Student: The target is a DUF1508 domain-containing protein from Roseobacteraceae.

Target sequence: MDGAAKVVDSSLSQAVYVDGFVFDVFIYRLDGDATWTLEVVDEVGGAHIWTTDFASDLDALAAAQTAIRKVGPVAFMSDDGEPTAS

Starting nanobody: EVQLVESGGGVVQPGGSLRLSCAASGFAIVISGMEWVRQAPGKGPEWVSSIRGWMGTILYADSVKGRFTISRDNSKNTLYLQMNSLRPEDTALYYCARGEKTGLYYIPFAFDYSSQGTLVTVSS

In silico complex, binder last:
């Protein structure tokens, strides 16, 4: 009996700093799941949730760091997938 | 099997309030992107609000800001939309949806599952 889904936080969840910008990296899974979900909240409050499940939390952290560095922090914050009207 | 079942629609006077519920099964809403969408008669779908991910980041369409409140109860796996100060232009079929898990990032307007919808009519 599980009245609420229990979220397990990875010890690798951390703030990541790139060019003076801060990105809060959250790596988590449901209790009992084999894979991790990656969510990054940028400095202006934009949430970026990867659609890819990660077999390890190390791979999730690396994916976040790679994405922010490859795109660049300013561009990453501009490309957060916010919905448009319609 | 993923299912979304909404309820709470009805007829209400302008200025009134309604609360919609969307019970989810087959997945956990706490780690998902969840959306409210409406479709007025003769129009295409219009995004209303989202709550996304473990952090629960909330977004609203400009047309509903300050009047509608999205929330979720993770213990009941249920999404809510509190609609206050209702206007005739809010009349629509309202449904909830789960964000599609294709592409690199979750994209709120891309859904893989939706409920059938509940009609909200705002009229004298």
């Amino acid at each position: 009996m599980d009245g609420a889904a229990k979220v397990v936080d990875s010890s690798l969840s951390q703030a990541v700093y790139v060019d003076g910008f801060v990105f809060d990296v959250f790596i988590y899974r449901l209790d009992g799941d084999a894979t991790w979900t990656l969510e990054v909240v940028d400095e202006v409050g934009g949430a970026h949730i990867w659609t890819t499940d990660f077999a390890s939390d190390l791979d999730a952290l690396a994916a976040a760091q790679t994405a922010i560095r490859k795109v660049g922090p300013v561009a990453f914050m501009s490309d957060d997938g916010e919905p448009t009207a319609s | 099997e993923v299912q979304l079942v909404e309820s709470g629609g009805g007829v209400v006077q302008p200025g009134g309030s309604l609360r919609l519920s969307c019970a989810a099964s087959g997945f956990a809403i706490v780690i998902s992107g969840m959306e409210w969408v409406r479709q007025a008669p003769g129009k295409g779908p219009e995004w209303v609000s989202s709550i996304r991910g473990w952090m629960g980041t909330i977004l609203y369409a400009d047309s509903v800001k300050g009047r509608f409140t999205i929330s979720r109860d993770n213990s009941k796996n249920t999404l809510y939309l509190q609609m206050n100060s209702l206007r005739p232009e809010d009349t629509a079929l309202y449904y909830c949806a789960r964000g599609e898990k294709t592409g690199l990032y979750y994209i709120p307007f891309a859904f893989d599952y939706s409920s059938q919808g509940t009609l909200v009519t705002v009229s004298s």

Tutor: All structures and outcomes here are computed from predictions of the binding interface, not measured.

Student: Numbering each chain sequentially, what does the nanobody swap M55Q do?

Tutor: It is predicted to improve binding and becomes the baseline. The starting design has no reliable placement on the target. Now Q55, in the binder's CDR2 loop, rests against target strand residues F26, E39 and V41, with a backbone hydrogen bond to E39. Glutamine's polar tip may suit this partly charged patch better than methionine does.

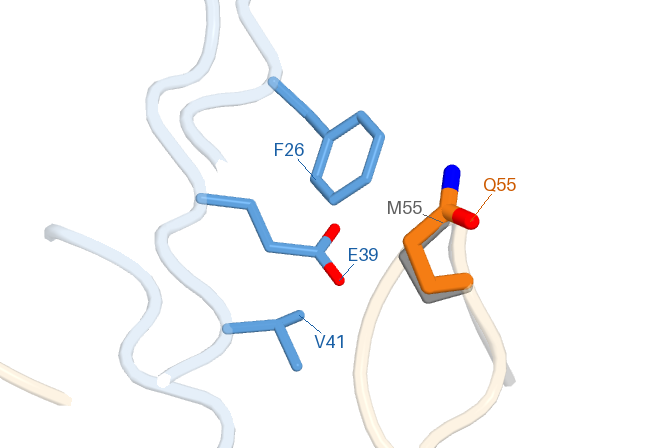
M55Q, with the old side chain gray, the new one orange, and target F26, E39 and V41 blue. These views use one predicted model apiece and draw its polar contacts as dashes; the discussion ignores those that don't recur across predictions.

Student: What about T57L, in the same loop?

Tutor: Predicted affinity is far lower, so T57 stays. Threonine sits against target A47, whereas the leucine variant cannot be placed with confidence. The larger side chain may not fit so close to the strand.

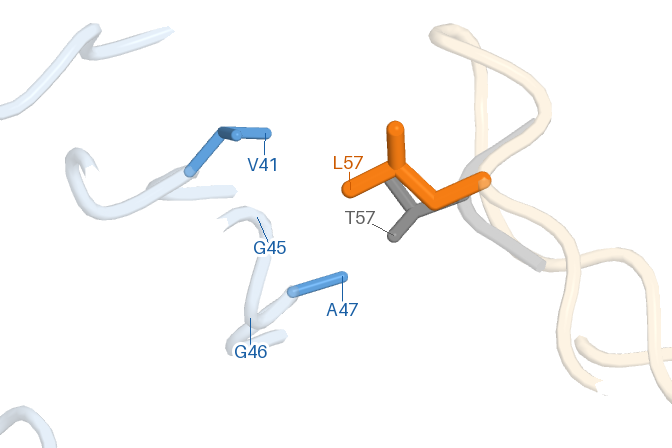
T57L beside target V41, G45 and A47.

Student: And Y105R, in CDR3?

Tutor: It is predicted to be tolerated, with no real gain, so the baseline keeps Y105. Tyrosine lies against target H48 and W50, while arginine forms a salt bridge with target D79. The binder shifts, bringing its framework W47 against target E82 and P83. The new contacts seem roughly to offset the lost ones.

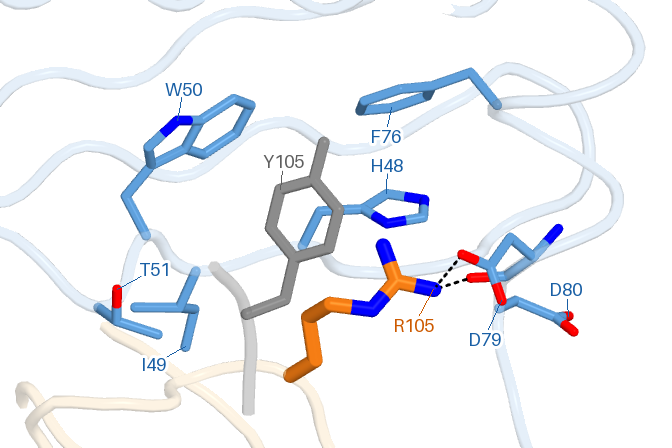
Y105R with target H48, W50 and D79.

Student: How does T57I+Y105Q+I107H fare?

Tutor: It is predicted to bind more weakly and is set aside. In the baseline, T57 meets target A47, Y105 meets target H48 and W50, and I107 meets target G81. The variant has no dependable binding arrangement, and no single swap can be blamed.

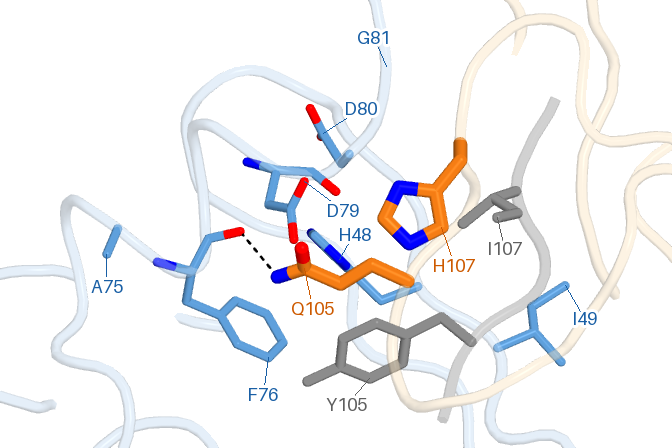
Y105Q+I107H near target H48, I49 and G81.

Student: What happens with R52L+L104Y+Y106I?

Tutor: The modelled interaction gets stronger, and all three swaps enter the baseline. Binder R52 only grazes target E39, A47 and I49, and leucine still brushes E39 and I49. At 104, tyrosine lies against target H48 and I49, replacing leucine's contact with W50 and its backbone pairing with T51. At 106, isoleucine has no lasting contact, whereas tyrosine touches target I49 and pairs with its backbone. These contacts do not readily explain the gain, which belongs to the combination.

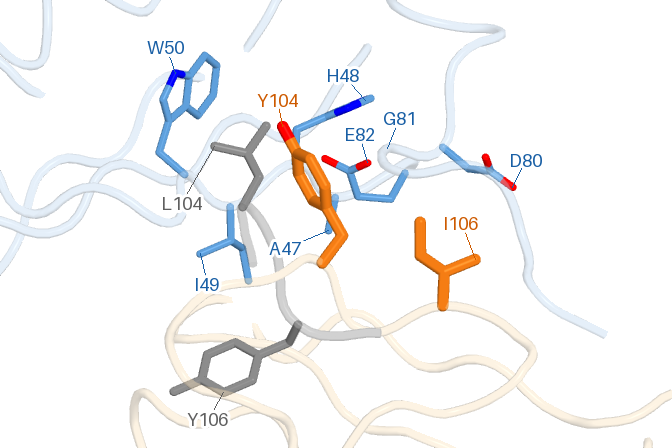
L104Y+Y106I near target H48, I49 and W50, with the old binder overlaid on the new pose.

Student: What does A28L+K101L+P108N do?

Tutor: It is predicted to be severely damaging, and the baseline stands. Beforehand, A28 in CDR1 touches target L30, K101 skims target T51, and P108 rests on target T84. Afterwards, the binder's position is uncertain. Crowding at 28 or loss of proline's rigidity could contribute, but the effects cannot be separated.

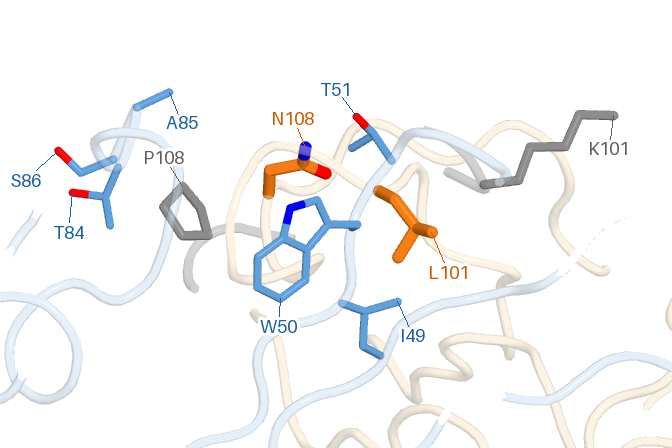
K101L+P108N near target T51 and T84, with the variant overlaid on the earlier pose.

Student: And Q55F+T57F+P108Q?

Tutor: Predicted affinity is much lower, so none is kept. No convincing complex remains to preserve Q55's hydrogen bond to target E39, T57's contact with target A47 or P108's with target T84. Two new aromatic rings may overcrowd CDR2, though the proline swap could also matter.

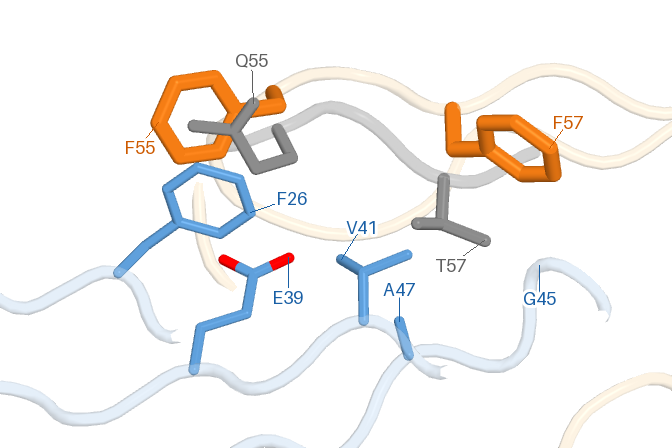
Q55F+T57F beside target F26, E39, V41 and A47.

Student: What comes of G103L, in CDR3?

Tutor: It is predicted to impair binding greatly, so glycine stays. G103 only brushes target T51. Leucine reaches target W50, but the binder moves and its Q55 loses the backbone hydrogen bond to target E39. A contact gained in one loop apparently disturbs another.

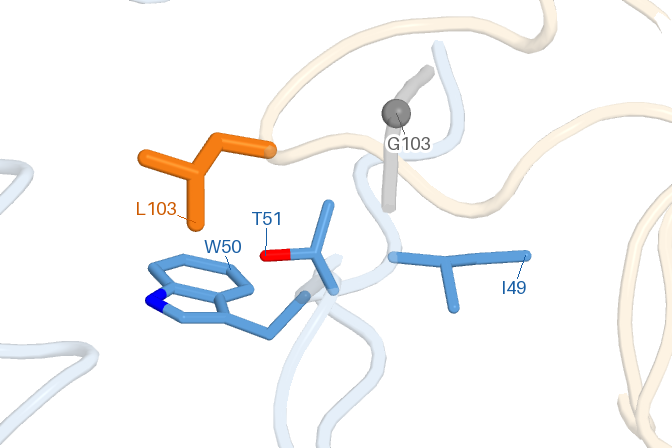
G103L near target W50 and T51, with the old binder superimposed on the new pose.

Student: How about V30D, in CDR1?

Tutor: This variant is predicted to bind far more weakly and is dropped. Valine makes a hydrophobic contact with target V7, and with aspartate no reliable placement emerges. Taking a charged group out of water to face a nonpolar strand residue is probably costly.

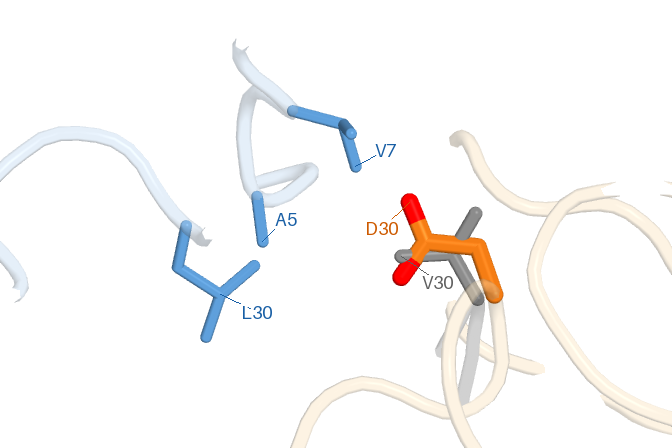
V30D with target A5, V7 and L30.

Student: Back at 103, what does G103D do?

Tutor: The modelled interaction gets weaker, and G103 remains. Aspartate turns a glancing contact with target T51 into a hydrogen bond between backbones, and binder Y105 gains contacts with target D79 and G81. Those additions do not explain the decline. Since leucine also does poorly, the loop may need glycine's small size or flexibility.

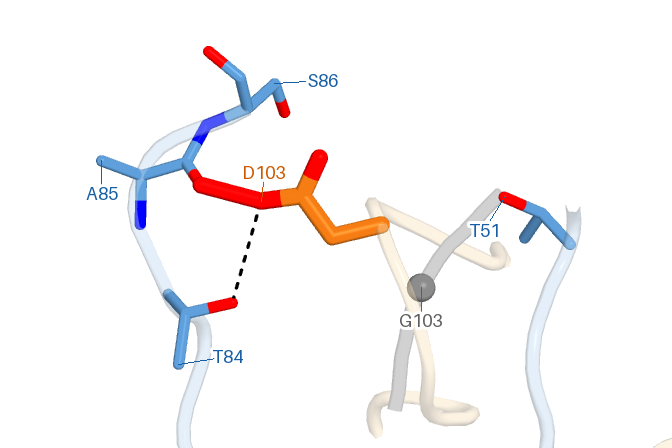
G103D near target T51 and T84, with the old binder overlaid on the new pose.

Student: What is the result of W54N+Q55W+P108H?

Tutor: It is predicted to be very damaging and is not carried forward. Baseline W54 spreads across target V7, D9 and Y28 and, like Q55, makes a backbone hydrogen bond to target E39, while P108 touches target T84. The variant has no trustworthy docked position. Losing the broad ring at 54 is a plausible cause, but it is not isolated here.

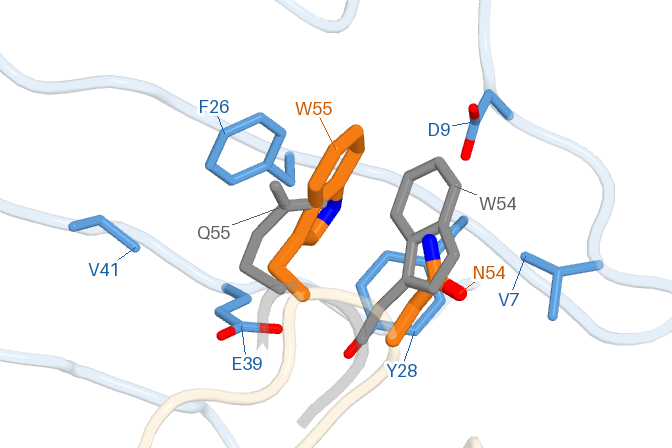
W54N+Q55W among target V7, D9, F26, Y28 and E39.

Student: And Q55I alone?

Tutor: Predicted affinity is far lower, so Q55 is retained. Its fit against target F26, E39 and V41 gives way to an uncertain placement. Isoleucine and the original methionine both lack a polar tip, which suggests that hydrophobic packing alone does not satisfy this site.

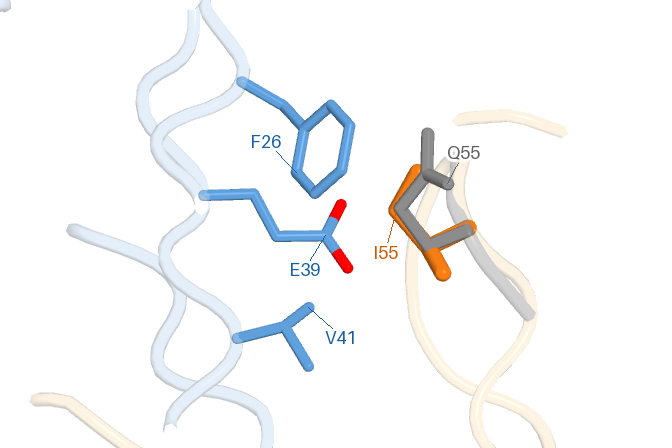
Q55I beside target F26, E39 and V41.

Student: What about F109G, further along CDR3?

Tutor: It is predicted to bind far more tightly and becomes the baseline. Neither residue at 109 makes a lasting target contact, so the effect looks indirect. Binder G103 gains a backbone hydrogen bond to target T51, while Y104 gains a hydrogen bond to target W50 and backbone pairing with T51. Removing the ring may let CDR3 settle against this target loop.

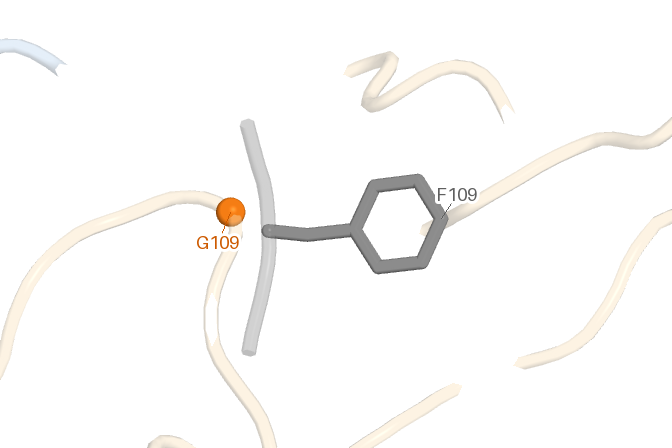
F109G, with no target residue near enough to be drawn.

Student: How does Y105F compare with that baseline?

Tutor: Predicted affinity is about the same, and tyrosine stays. Y105 lies against target H48, I49 and W50. Phenylalanine keeps H48 and W50, trading I49 for target F76, G81 and E82. The hydroxyl therefore seems dispensable when the ring remains.

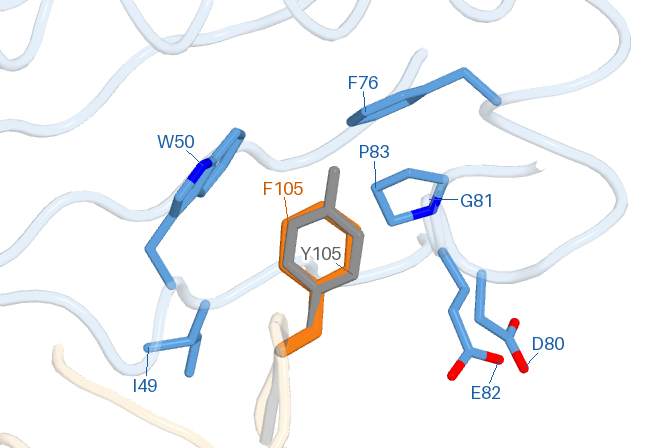
Y105F with target I49, W50, F76, G81 and E82.

Student: And next door, I106M?

Tutor: It is predicted to impair binding, so I106 is kept. In the current baseline, isoleucine rests on target I49 and pairs with its backbone. Methionine does both too, but binder K101 loses its contact with target T51. The longer, more flexible side chain may seat the loop less well.

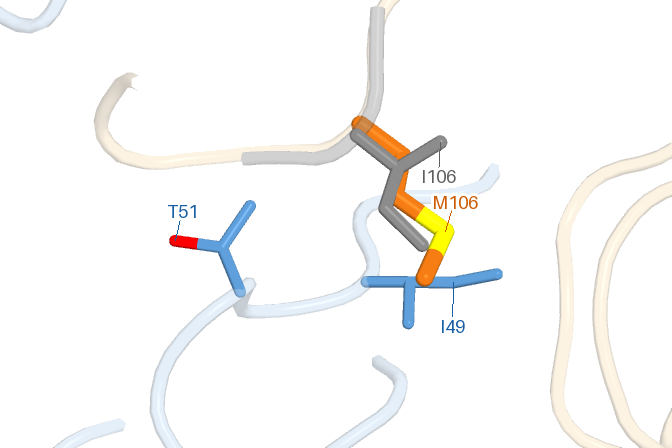
I106M beside target I49 and T51.

Student: What does Y105M do?

Tutor: The modelled interaction gets much weaker, and the baseline holds. Methionine keeps target H48 but exchanges I49 and W50 for D79 and G81. Binder Y104 also loses its hydrogen bonds to target W50 and T51. A ring at 105 may brace this stretch. Arginine, tolerated in an earlier baseline, perhaps compensates with a salt bridge that methionine cannot make.

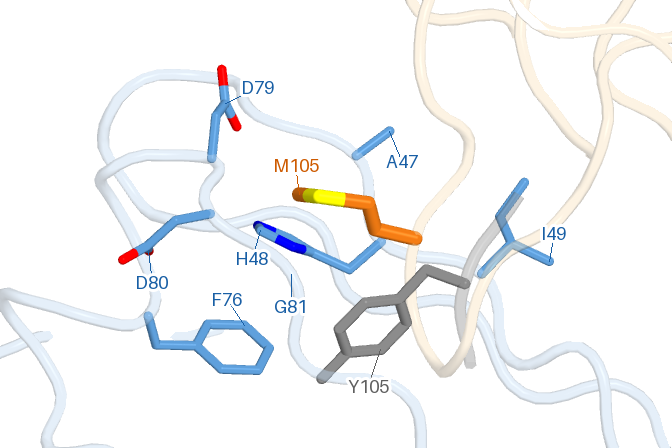
Y105M near target H48, I49, D79 and G81.

Student: How does I106S fare?

Tutor: It is predicted to bind much more weakly and is discarded. Isoleucine's packing and backbone pairing with target I49 give way to an ill-defined complex. Serine has the same backbone groups, so a hydrophobic side chain probably helps hold them in position.

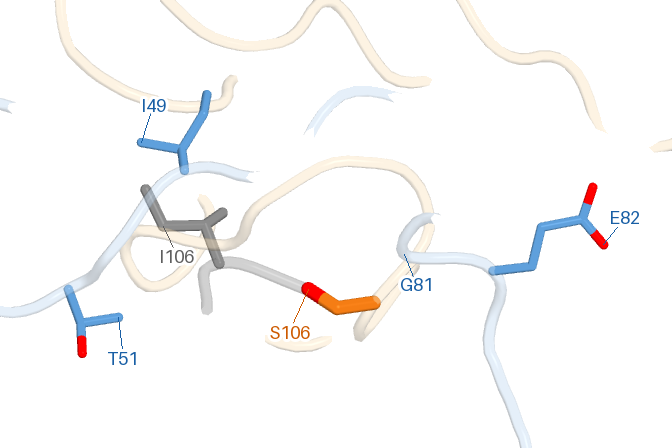
I106S near target I49 and T51, with the variant superimposed on the earlier pose.

Student: And T57I by itself?

Tutor: Predicted affinity is much lower, so threonine stays. Isoleucine keeps the contact with target A47 and adds V41, yet binder K101 loses touch with target T51. That hardly accounts for so large a drop. Together with T57L, it suggests that this position prefers a small, polar side chain.

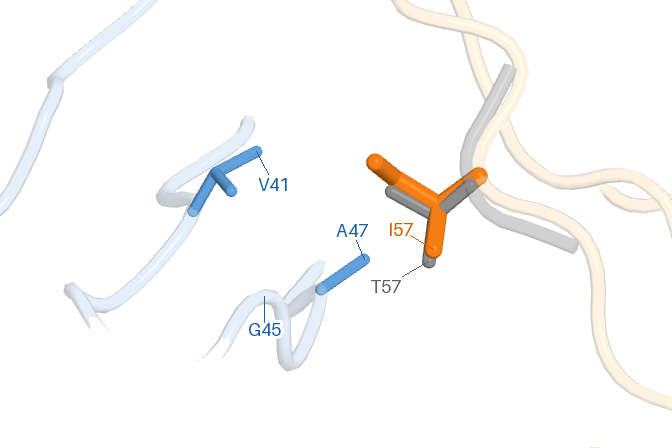
T57I beside target V41, G45 and A47.

Student: Which design is best overall?

Tutor: The one carrying M55Q+R52L+L104Y+Y106I+F109G. It is predicted to bind far more tightly than the start, and its interface is modelled with confidence.

Its sequence: EVQLVESGGGVVQPGGSLRLSCAASGFAIVISGMEWVRQAPGKGPEWVSSILGWQGTILYADSVKGRFTISRDNSKNTLYLQMNSLRPEDTALYYCARGEKTGYYIIPGAFDYSSQGTLVTVSS

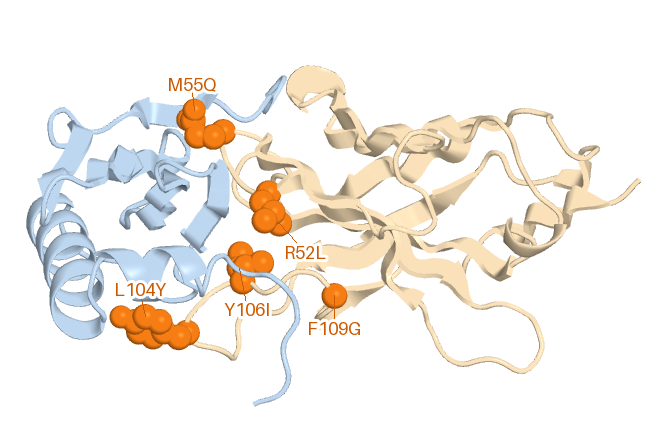
The whole final complex, with the target pale blue, the binder pale orange and side chains that differ from the start as orange spheres.

Student: So what does this target want from a binder?

Tutor: The predictions favor packing across its strands, combined with backbone pairing at target I49 and T51. In CDR1, nonpolar A28, V30 and I31 cover target V7, Y28 and L30. In CDR2, the broad ring of W54 spans target V7, D9, F26 and Y28, polar Q55 lies by target E39, and compact T57 fits against target A47.

In CDR3, they favor glycine at 103, an aromatic ring at 105 against target H48 and W50, and hydrophobic isoleucine at 106 against target I49. Binder Y104 hydrogen-bonds to target W50 and T51, apparently helped by glycine at 109, which has no steady contact of its own.

They argue against a negative charge at binder position 30, hydrophobic replacements at 55, added bulk at 57 or 103, methionine at 105, and serine or methionine at 106. An extra local contact is a poor trade when it unsettles the hydrogen bonds elsewhere in the interface.